The target is an HTH LytTR-type domain-containing protein from Cytophagales.

Target sequence: MEKNFTPPLLVLSLSTPTTSVPIGAYEYARPADILYCQGDRNYSHVHLTNGRRVIVSLTLSILEARLAHGKFLRANRSNLLNMHHIKSYDGLRITLINGITVEVARRRRREVRVSLRLFSEKFYLKKKRCA

Starting nanobody, numbered sequentially: QVQLQESGGGLVQAGGSLRLSCAASGSTYTLDGMGWYRQAPGKQRELVAHSTIGGGPYYADSVKGRFTISRDNAKNTVYLQMNSLKPEDTAVYYCNAHYLGPDVIFYDYWGQGTQVTVSS

This is the structural model for those sequences.
């Protein structure tokens, strides 16, 4: 009974700021409403912009994959940040708009800088040229 | 370079409403983050509400359900609708804007502030 069976590809959930994504615990959230996610072994804490914190039995890596098309940044093993809610970055630490500061893992510093640079390109206006 | 002009402050009775506006000018960049901070006499400046182009709004716990932030991206203008005002909302309200530059530096800009006074 062997045939050309292609395993089902994971259908990529093309999440936009307005499309809800399953975050676990029978909850859905729009990526735009997630401030950051914090991993704790086999659990994650999803911090929403409305102040709710949802504890889910998904790993941070699973959440990261489900939010892959959102503008999220993995700073270290324990923190997945929404780039839209970053207030500052000094090369070592990222501060979110709520004041929480997260260290960037040494091995991720280059990737974090590249991710932020690519993110910044959405906000660069084309300069008007004077004749 | 970037200038922020607040308006809409004033004196209001407890339970009343005000709407603050902040228009940004002089920017050659899209300002991703715009929001409101406030500072009461003798206290530190605190975040009240924050809006980004692609993110959901963020509110301080003390104002949730009473204040609503909104923005008009075409005008680089942010608004704060303040309902059910309380005397503890009395403060100078500052507009803040920031963006992430291609140099991976976050640039901050602040307005001059507008006084909001809520009387008992």
């Amino acid at each position: 009974m062997e045939k050309n069976f292609t395993p089902p590809l994971l259908v990529l959930s093309l999440s936009t700021p307005t499309t809800s994504v399953p975050i676990g615990a029978y909850e859905y959230a729009r990526p735009a409403d997630i401030l950051y996610c914090q991993g704790d072994r086999n659990y994650s804490h999803v911090h929403l912009t409305n102040g709710r914190r949802v504890i889910v039995s998904l790993t941070l890596s699973i959440l990261e994959a489900r939010l892959a098309h959102g503008k999220f940044l993995r700073a270290n093993r324990s923190n997945l940040l929404n780039m839209h809610h970053i207030k500052s970055y000094d090369g070592l630490r990222i501060t979110l708009i709520n004041g929480i500061t997260v260290e960037v893992a040494r091995r991720r510093r280059r990737e974090v800088r590249v991710s932020l640079r690519l993110f910044s390109e959405k906000f660069y206006l084309k300069k008007k040229r004077c004749a | 370079q970037v200038q922020l002009q607040e308006s809409g402050g004033g004196l209001v009775q407890a339970g009343g409403s005000l709407r603050l506006s902040c228009a940004a000018s002089g920017s050659t960049y899209t300002l991703d983050g715009m929001g409101w901070y406030r500072q009461a006499p003798g206290k530190q400046r605190e975040l009240v509400a924050h809006s980004t182009i692609g993110g959901g709004p963020y509110y301080a716990d003390s104002v949730k359900g009473r204040f609503t932030i909104s923005r008009d991206n075409a005008k680089n203008t942010v608004y704060l609708q303040m309902n059910s005002l309380k005397p503890e909302d009395t403060a100078v309200y500052y507009c803040n804007a920031h963006y992430l530059g291609p140099d991976v530096i976050f640039y901050d800009y602040w307005g001059q502030g507008t006084q909001v006074t809520v009387s008992s």

All structures here, and every gain, loss or tie in binding, are computed rather than measured.

The first candidate was Y58F+Y59F+F106L+D108S. The nanobody's Y58 lay against target T49, I97 and N98, and Y59 grazed T49. In CDR3, F106 covered target residues I86 through Y89, and D108 formed a salt bridge with K87. The predicted effect was strongly negative, so the starting design stayed the reference. No reliable pose emerged, but shrinking F106 and removing the charge opposite K87 are plausible causes.

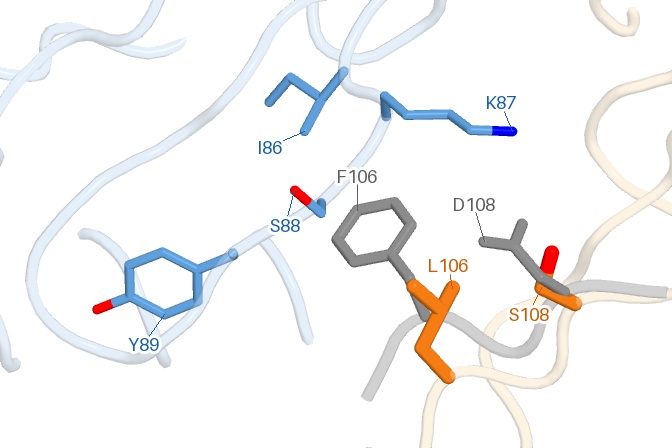
F106L+D108S near target I86 through Y89, with old side chains gray, new ones orange and target residues blue. These views use one predicted model apiece and draw its polar contacts as dashes; the text counts only contacts that most of the models share.

D32N+Y58A+V104G changed CDR1's contact with target F123, the tyrosine on T49, I97 and N98, and a CDR3 valine touching Y89, R113, L116 and R117. This candidate was predicted to bind more tightly and became the reference. N32 met target Y124, A58 retained T49, and G104 made a backbone hydrogen bond to R113. Framework Y37 switched its hydrogen bond from K87 to the target's I97 backbone. Smaller side chains may have let the nanobody settle differently, though no mutation was isolated.

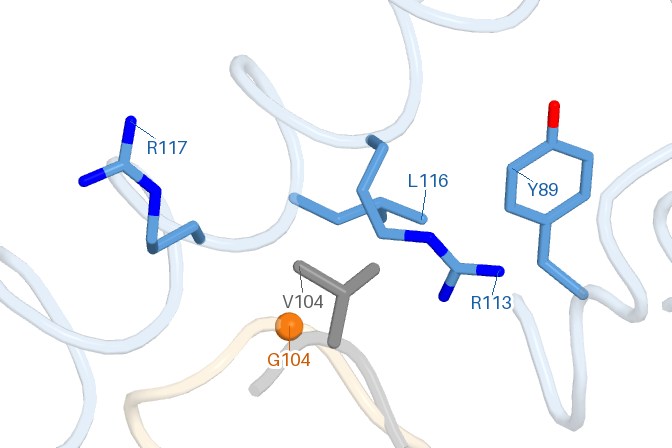
V104G beside target Y89, R113, L116 and R117.

G54F+G101N+G104D replaced three glycines. G54 in CDR2 skimmed target A32 and H84, while the backbones of G101 and G104 hydrogen-bonded to S120 and R113. Predicted binding was much weaker, and no dependable pose was found. These loops may need glycine's flexibility or small size.

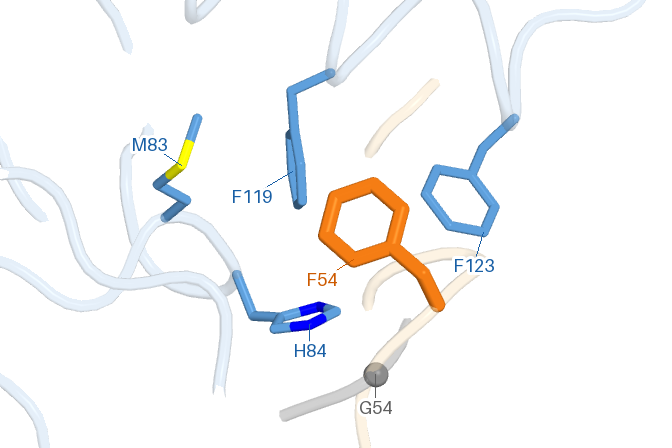
G54F near target M83, H84, F119 and F123.

L100G+F106W altered two CDR3 residues: L100 rested on target L116, F119 and S120, and F106 on I86 through Y89 plus L116. The predicted effect was positive, making this the reference. In a shifted pose, W106 contacted I86, S88, L116 and F119, hydrogen-bonded to S120 and paired backbones with Y89. G100 hardly reached the target, and the nanobody's N32 gained a hydrogen bond to S120. The larger ring probably took over hydrophobic space vacated by the leucine, so the mutations may have worked together.

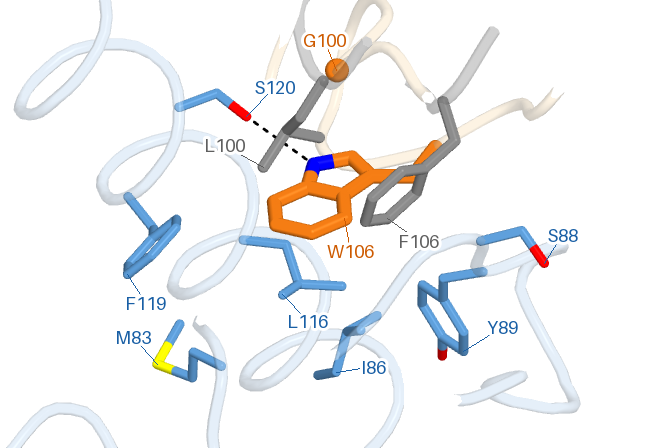
L100G+F106W among target I86, Y89, L116, F119 and S120.

Next came T30N+D108H. T30 in CDR1 touched target S120 and Y124, and D108 still paired with K87. The candidate was predicted to bind far more weakly and had no trustworthy pose. Histidine cannot supply the negative charge that complements lysine, a likely cost, although T30N may have contributed.

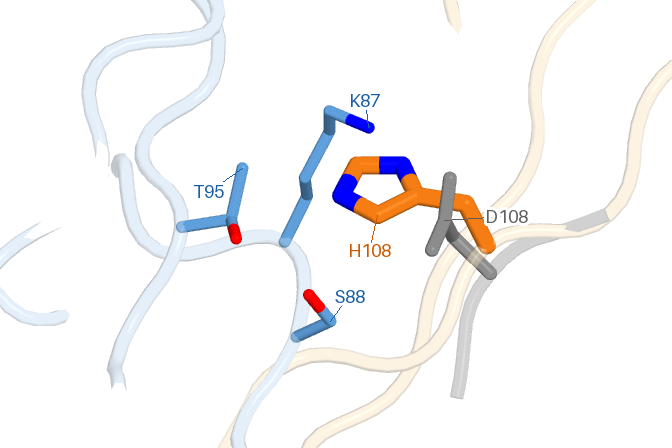
D108H near target K87, S88 and T95.

H50F+W106V replaced a CDR2 histidine lying on target I97 and the tryptophan spanning I86 to S120. Here the predicted effect was sharply negative. The pose was uncertain, but valine presumably left much of the tryptophan's hydrophobic site empty.

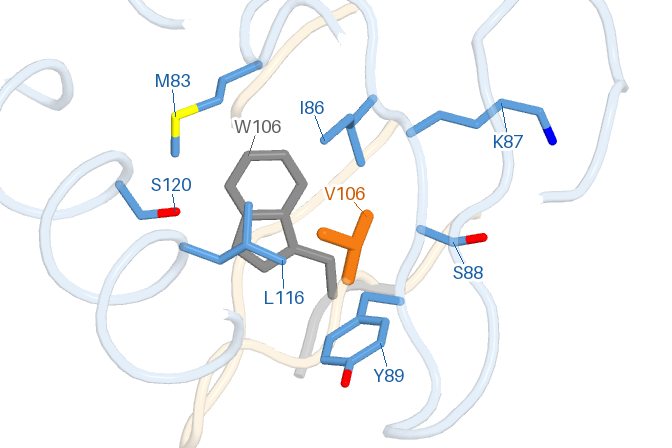
W106V near target I86, Y89, L116 and S120.

In G54Y+G55F+G104S+I105F, the two CDR2 glycines had only brushed target H84, with G54 also near F123. G104 sat loosely by Y89, R113, L116 and R117, and I105 leaned on Y89, D90 and R113. Much weaker binding was predicted. Y54 reached H84 and F123, F55 touched P17, A32, H84 and H85, and S104 hydrogen-bonded to the R113 backbone. However, F105 traded R113 for G91, and the nanobody lost its N32 bond to S120 and A58 contact with T49. The added bulk may have disturbed the existing fit.

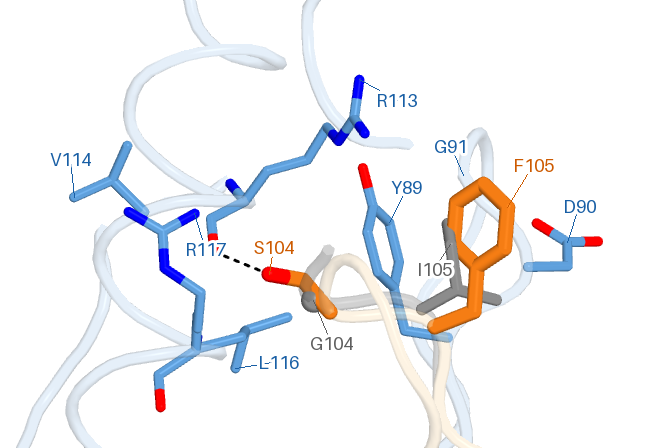
G104S+I105F beside target Y89, D90, G91, R113 and R117.

T30E+Y59W+G104Y involved the threonine on target S120 and Y124, a tyrosine just reaching T49 and N50, and the glycine near R113. The predicted effect was heavily negative. The pose moved, with E30 against Y124 and K127, W59 backbone-bonded to T49, and Y104 on Y89 and R113. The nanobody's I105 lost those same two partners, suggesting that Y104 displaced it. N32 also lost its bond to S120.

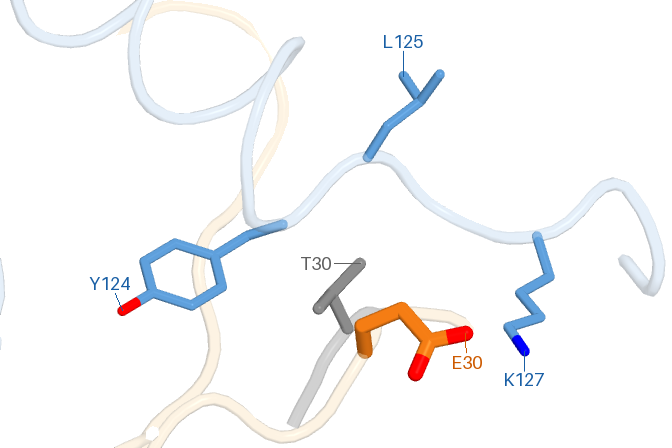
T30E near target Y124, L125 and K127.

T52G+Y59K removed a CDR2 side chain resting on target H84 and changed the tyrosine bordering T49 and N50. Predicted binding was about the same, and the reference was retained. The pose shifted, G52 made no lasting contact and K59 stayed peripheral. Neither original side chain seemed essential here.

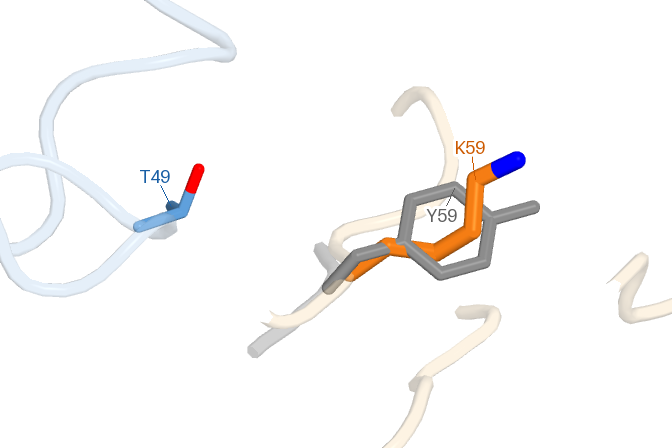
Y59K beside target T49.

A58Y+H98L+I105L+W106F followed. A58 touched target T49, while H98 in CDR3 lay on K87 and hydrogen-bonded to the I86 backbone. I105 and W106 held the region around Y89 and L116. The candidate was predicted to bind much more weakly, without a credible pose. Phenylalanine may have underfilled the site now that L100 was gone, but the other mutations confound that reading.

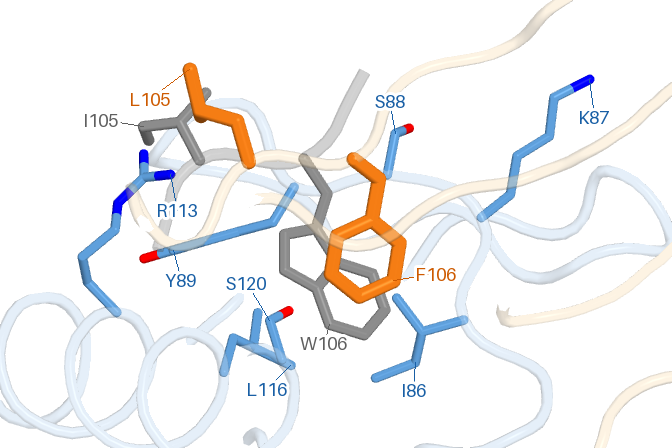
I105L+W106F near target I86, Y89, R113 and L116.

G100D+I105Y+W106N+Y107S changed that same central pair, along with G100 and Y107, which made only glancing contact with target S120 and K87, respectively. A large negative effect was predicted, and no pose was well supported. Small, polar asparagine was probably a poor substitute for tryptophan against I86, L116 and F119.

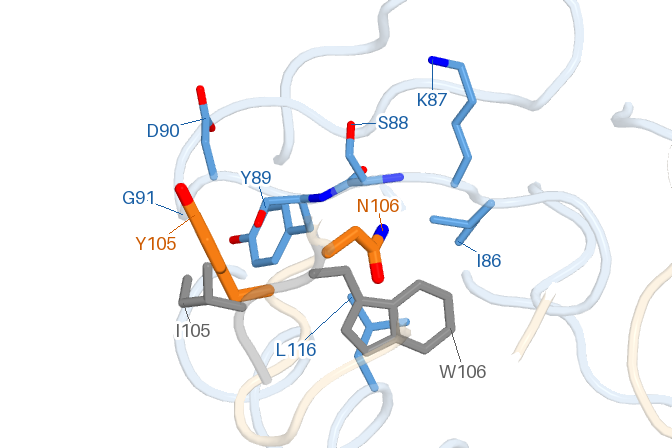
I105Y+W106N near target I86, Y89, D90 and L116.

I53F+G56T+P57I+H98I fell mostly in CDR2. I53 grazed target H84, F123 and Y124, G56 grazed A32 and H85, and P57 had no persistent partner. H98 contacted I86 and K87. Tighter binding was predicted, and this candidate became the reference. T56 both lay against H84 and hydrogen-bonded to it, whereas F53 remained marginal and I57 made no stable contact. I98 kept K87 but gave up the bond to I86. Threonine's hydroxyl offers the most visible explanation, though it was not tested alone.

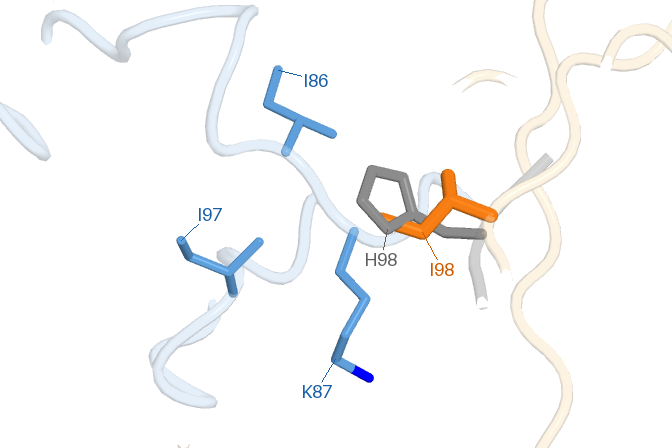
H98I beside target I86, K87 and I97.

L31V+N32M+I98Y+P102D included two residues with faint contacts, L31 at target Y124 and P102 at R117. N32 bonded to S120 and touched Y124, and I98 lay on K87. The predicted effect was negative. M32 met S120 and F123 without a hydrogen bond, V31 lost contact, and D102 stayed marginal. Y98 restored a bond to the I86 backbone, but the nanobody's D108 no longer packed against K87. Those losses may have outweighed the gains.

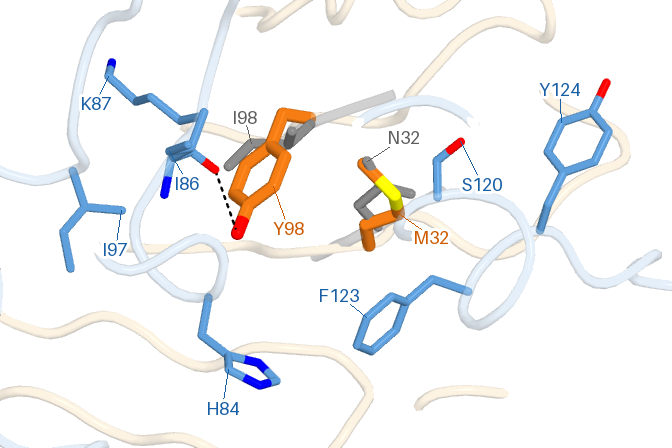
N32M+I98Y near target I86, K87, S120 and F123.

N32D+T56G restored two starting residues, replacing the hydrogen-bond partners of target S120 and H84. This candidate was predicted to bind far more weakly and gave no reliable pose. At least one of those polar side chains apparently mattered.

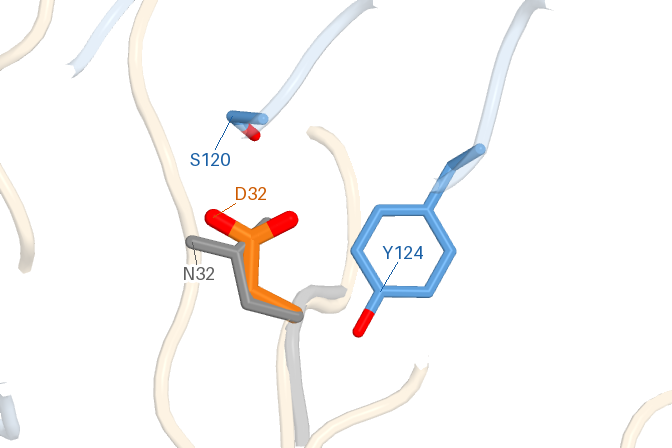
N32D near target S120 and Y124.

L31F+N32D+I98L changed the CDR1 residues facing target Y124 and S120, plus the isoleucine on K87. Predicted binding again fell steeply. The nanobody docked differently, with D32 salt-bridged to R110, L98 on V114, R117 and L125, and F31 lacking a steady partner. Together with the previous candidate, this suggested that neutral asparagine suited the original site better than aspartate.

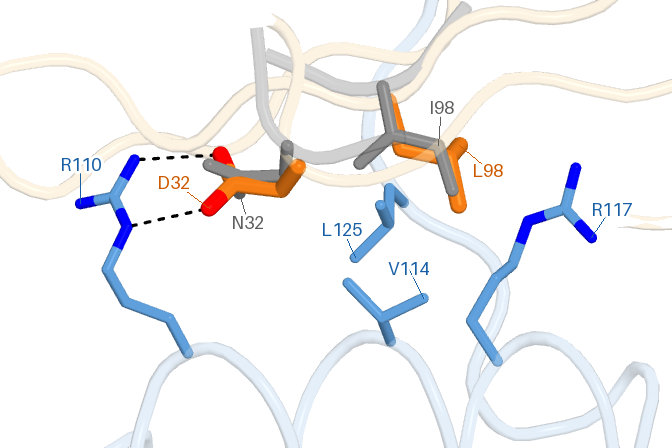
N32D+I98L with target R110, V114, R117 and L125.

T30H+N32M+T56L+I98L replaced residues touching target Y124, S120, H84 and K87, respectively. The predicted effect was strongly negative, with the pose unresolved. Methionine and leucine side chains cannot reproduce the hydrogen bonds of N32 and T56, which may explain the drop.

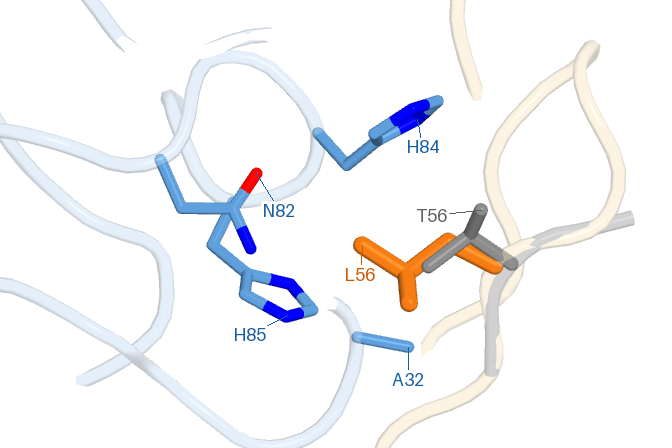
T56L near target A32, N82, H84 and H85.

The best design therefore combined D32N+Y58A+V104G, L100G+F106W and I53F+G56T+P57I+H98I. It had a confidently modelled interface and was predicted to bind much more tightly than the starting nanobody.

Final sequence: QVQLQESGGGLVQAGGSLRLSCAASGSTYTLNGMGWYRQAPGKQRELVAHSTFGGTIAYADSVKGRFTISRDNAKNTVYLQMNSLKPEDTAVYYCNAIYGGPDGIWYDYWGQGTQVTVSS

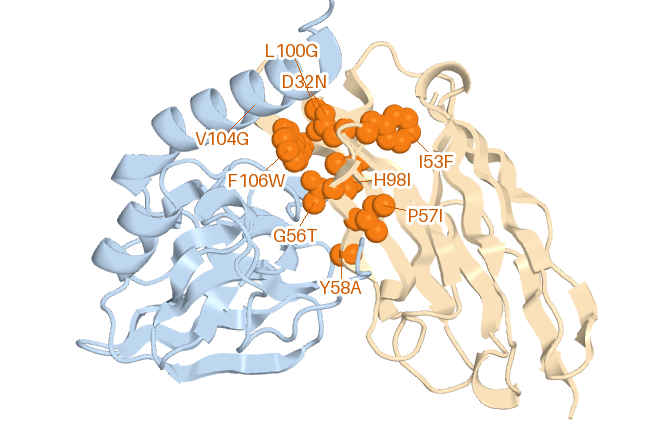
The final complex, with the target pale blue, the nanobody pale orange and side chains that differ from the start as orange spheres.

For this target, the predictions favor a large aromatic at nanobody position 106, ideally tryptophan with glycine at 100, to cover target I86, L116 and F119 and pair backbones with Y89. Beside it, they favor isoleucine at 105 on Y89, and aspartates at 103 and 108 opposite target R113 and K87. The edges appear to suit neutral hydrogen-bonding side chains, N32 for target S120 and T56 for H84, while the nanobody's Y37, L47 and H50 cover target I97.

The predictions argue against shrinking residue 106, removing the charge at 108, putting aspartate or methionine at 32, and adding bulk at glycines 54 and 104. Extra contacts did not reliably help when established ones were lost. Since every candidate carried several mutations, these preferences remain inferences from combinations.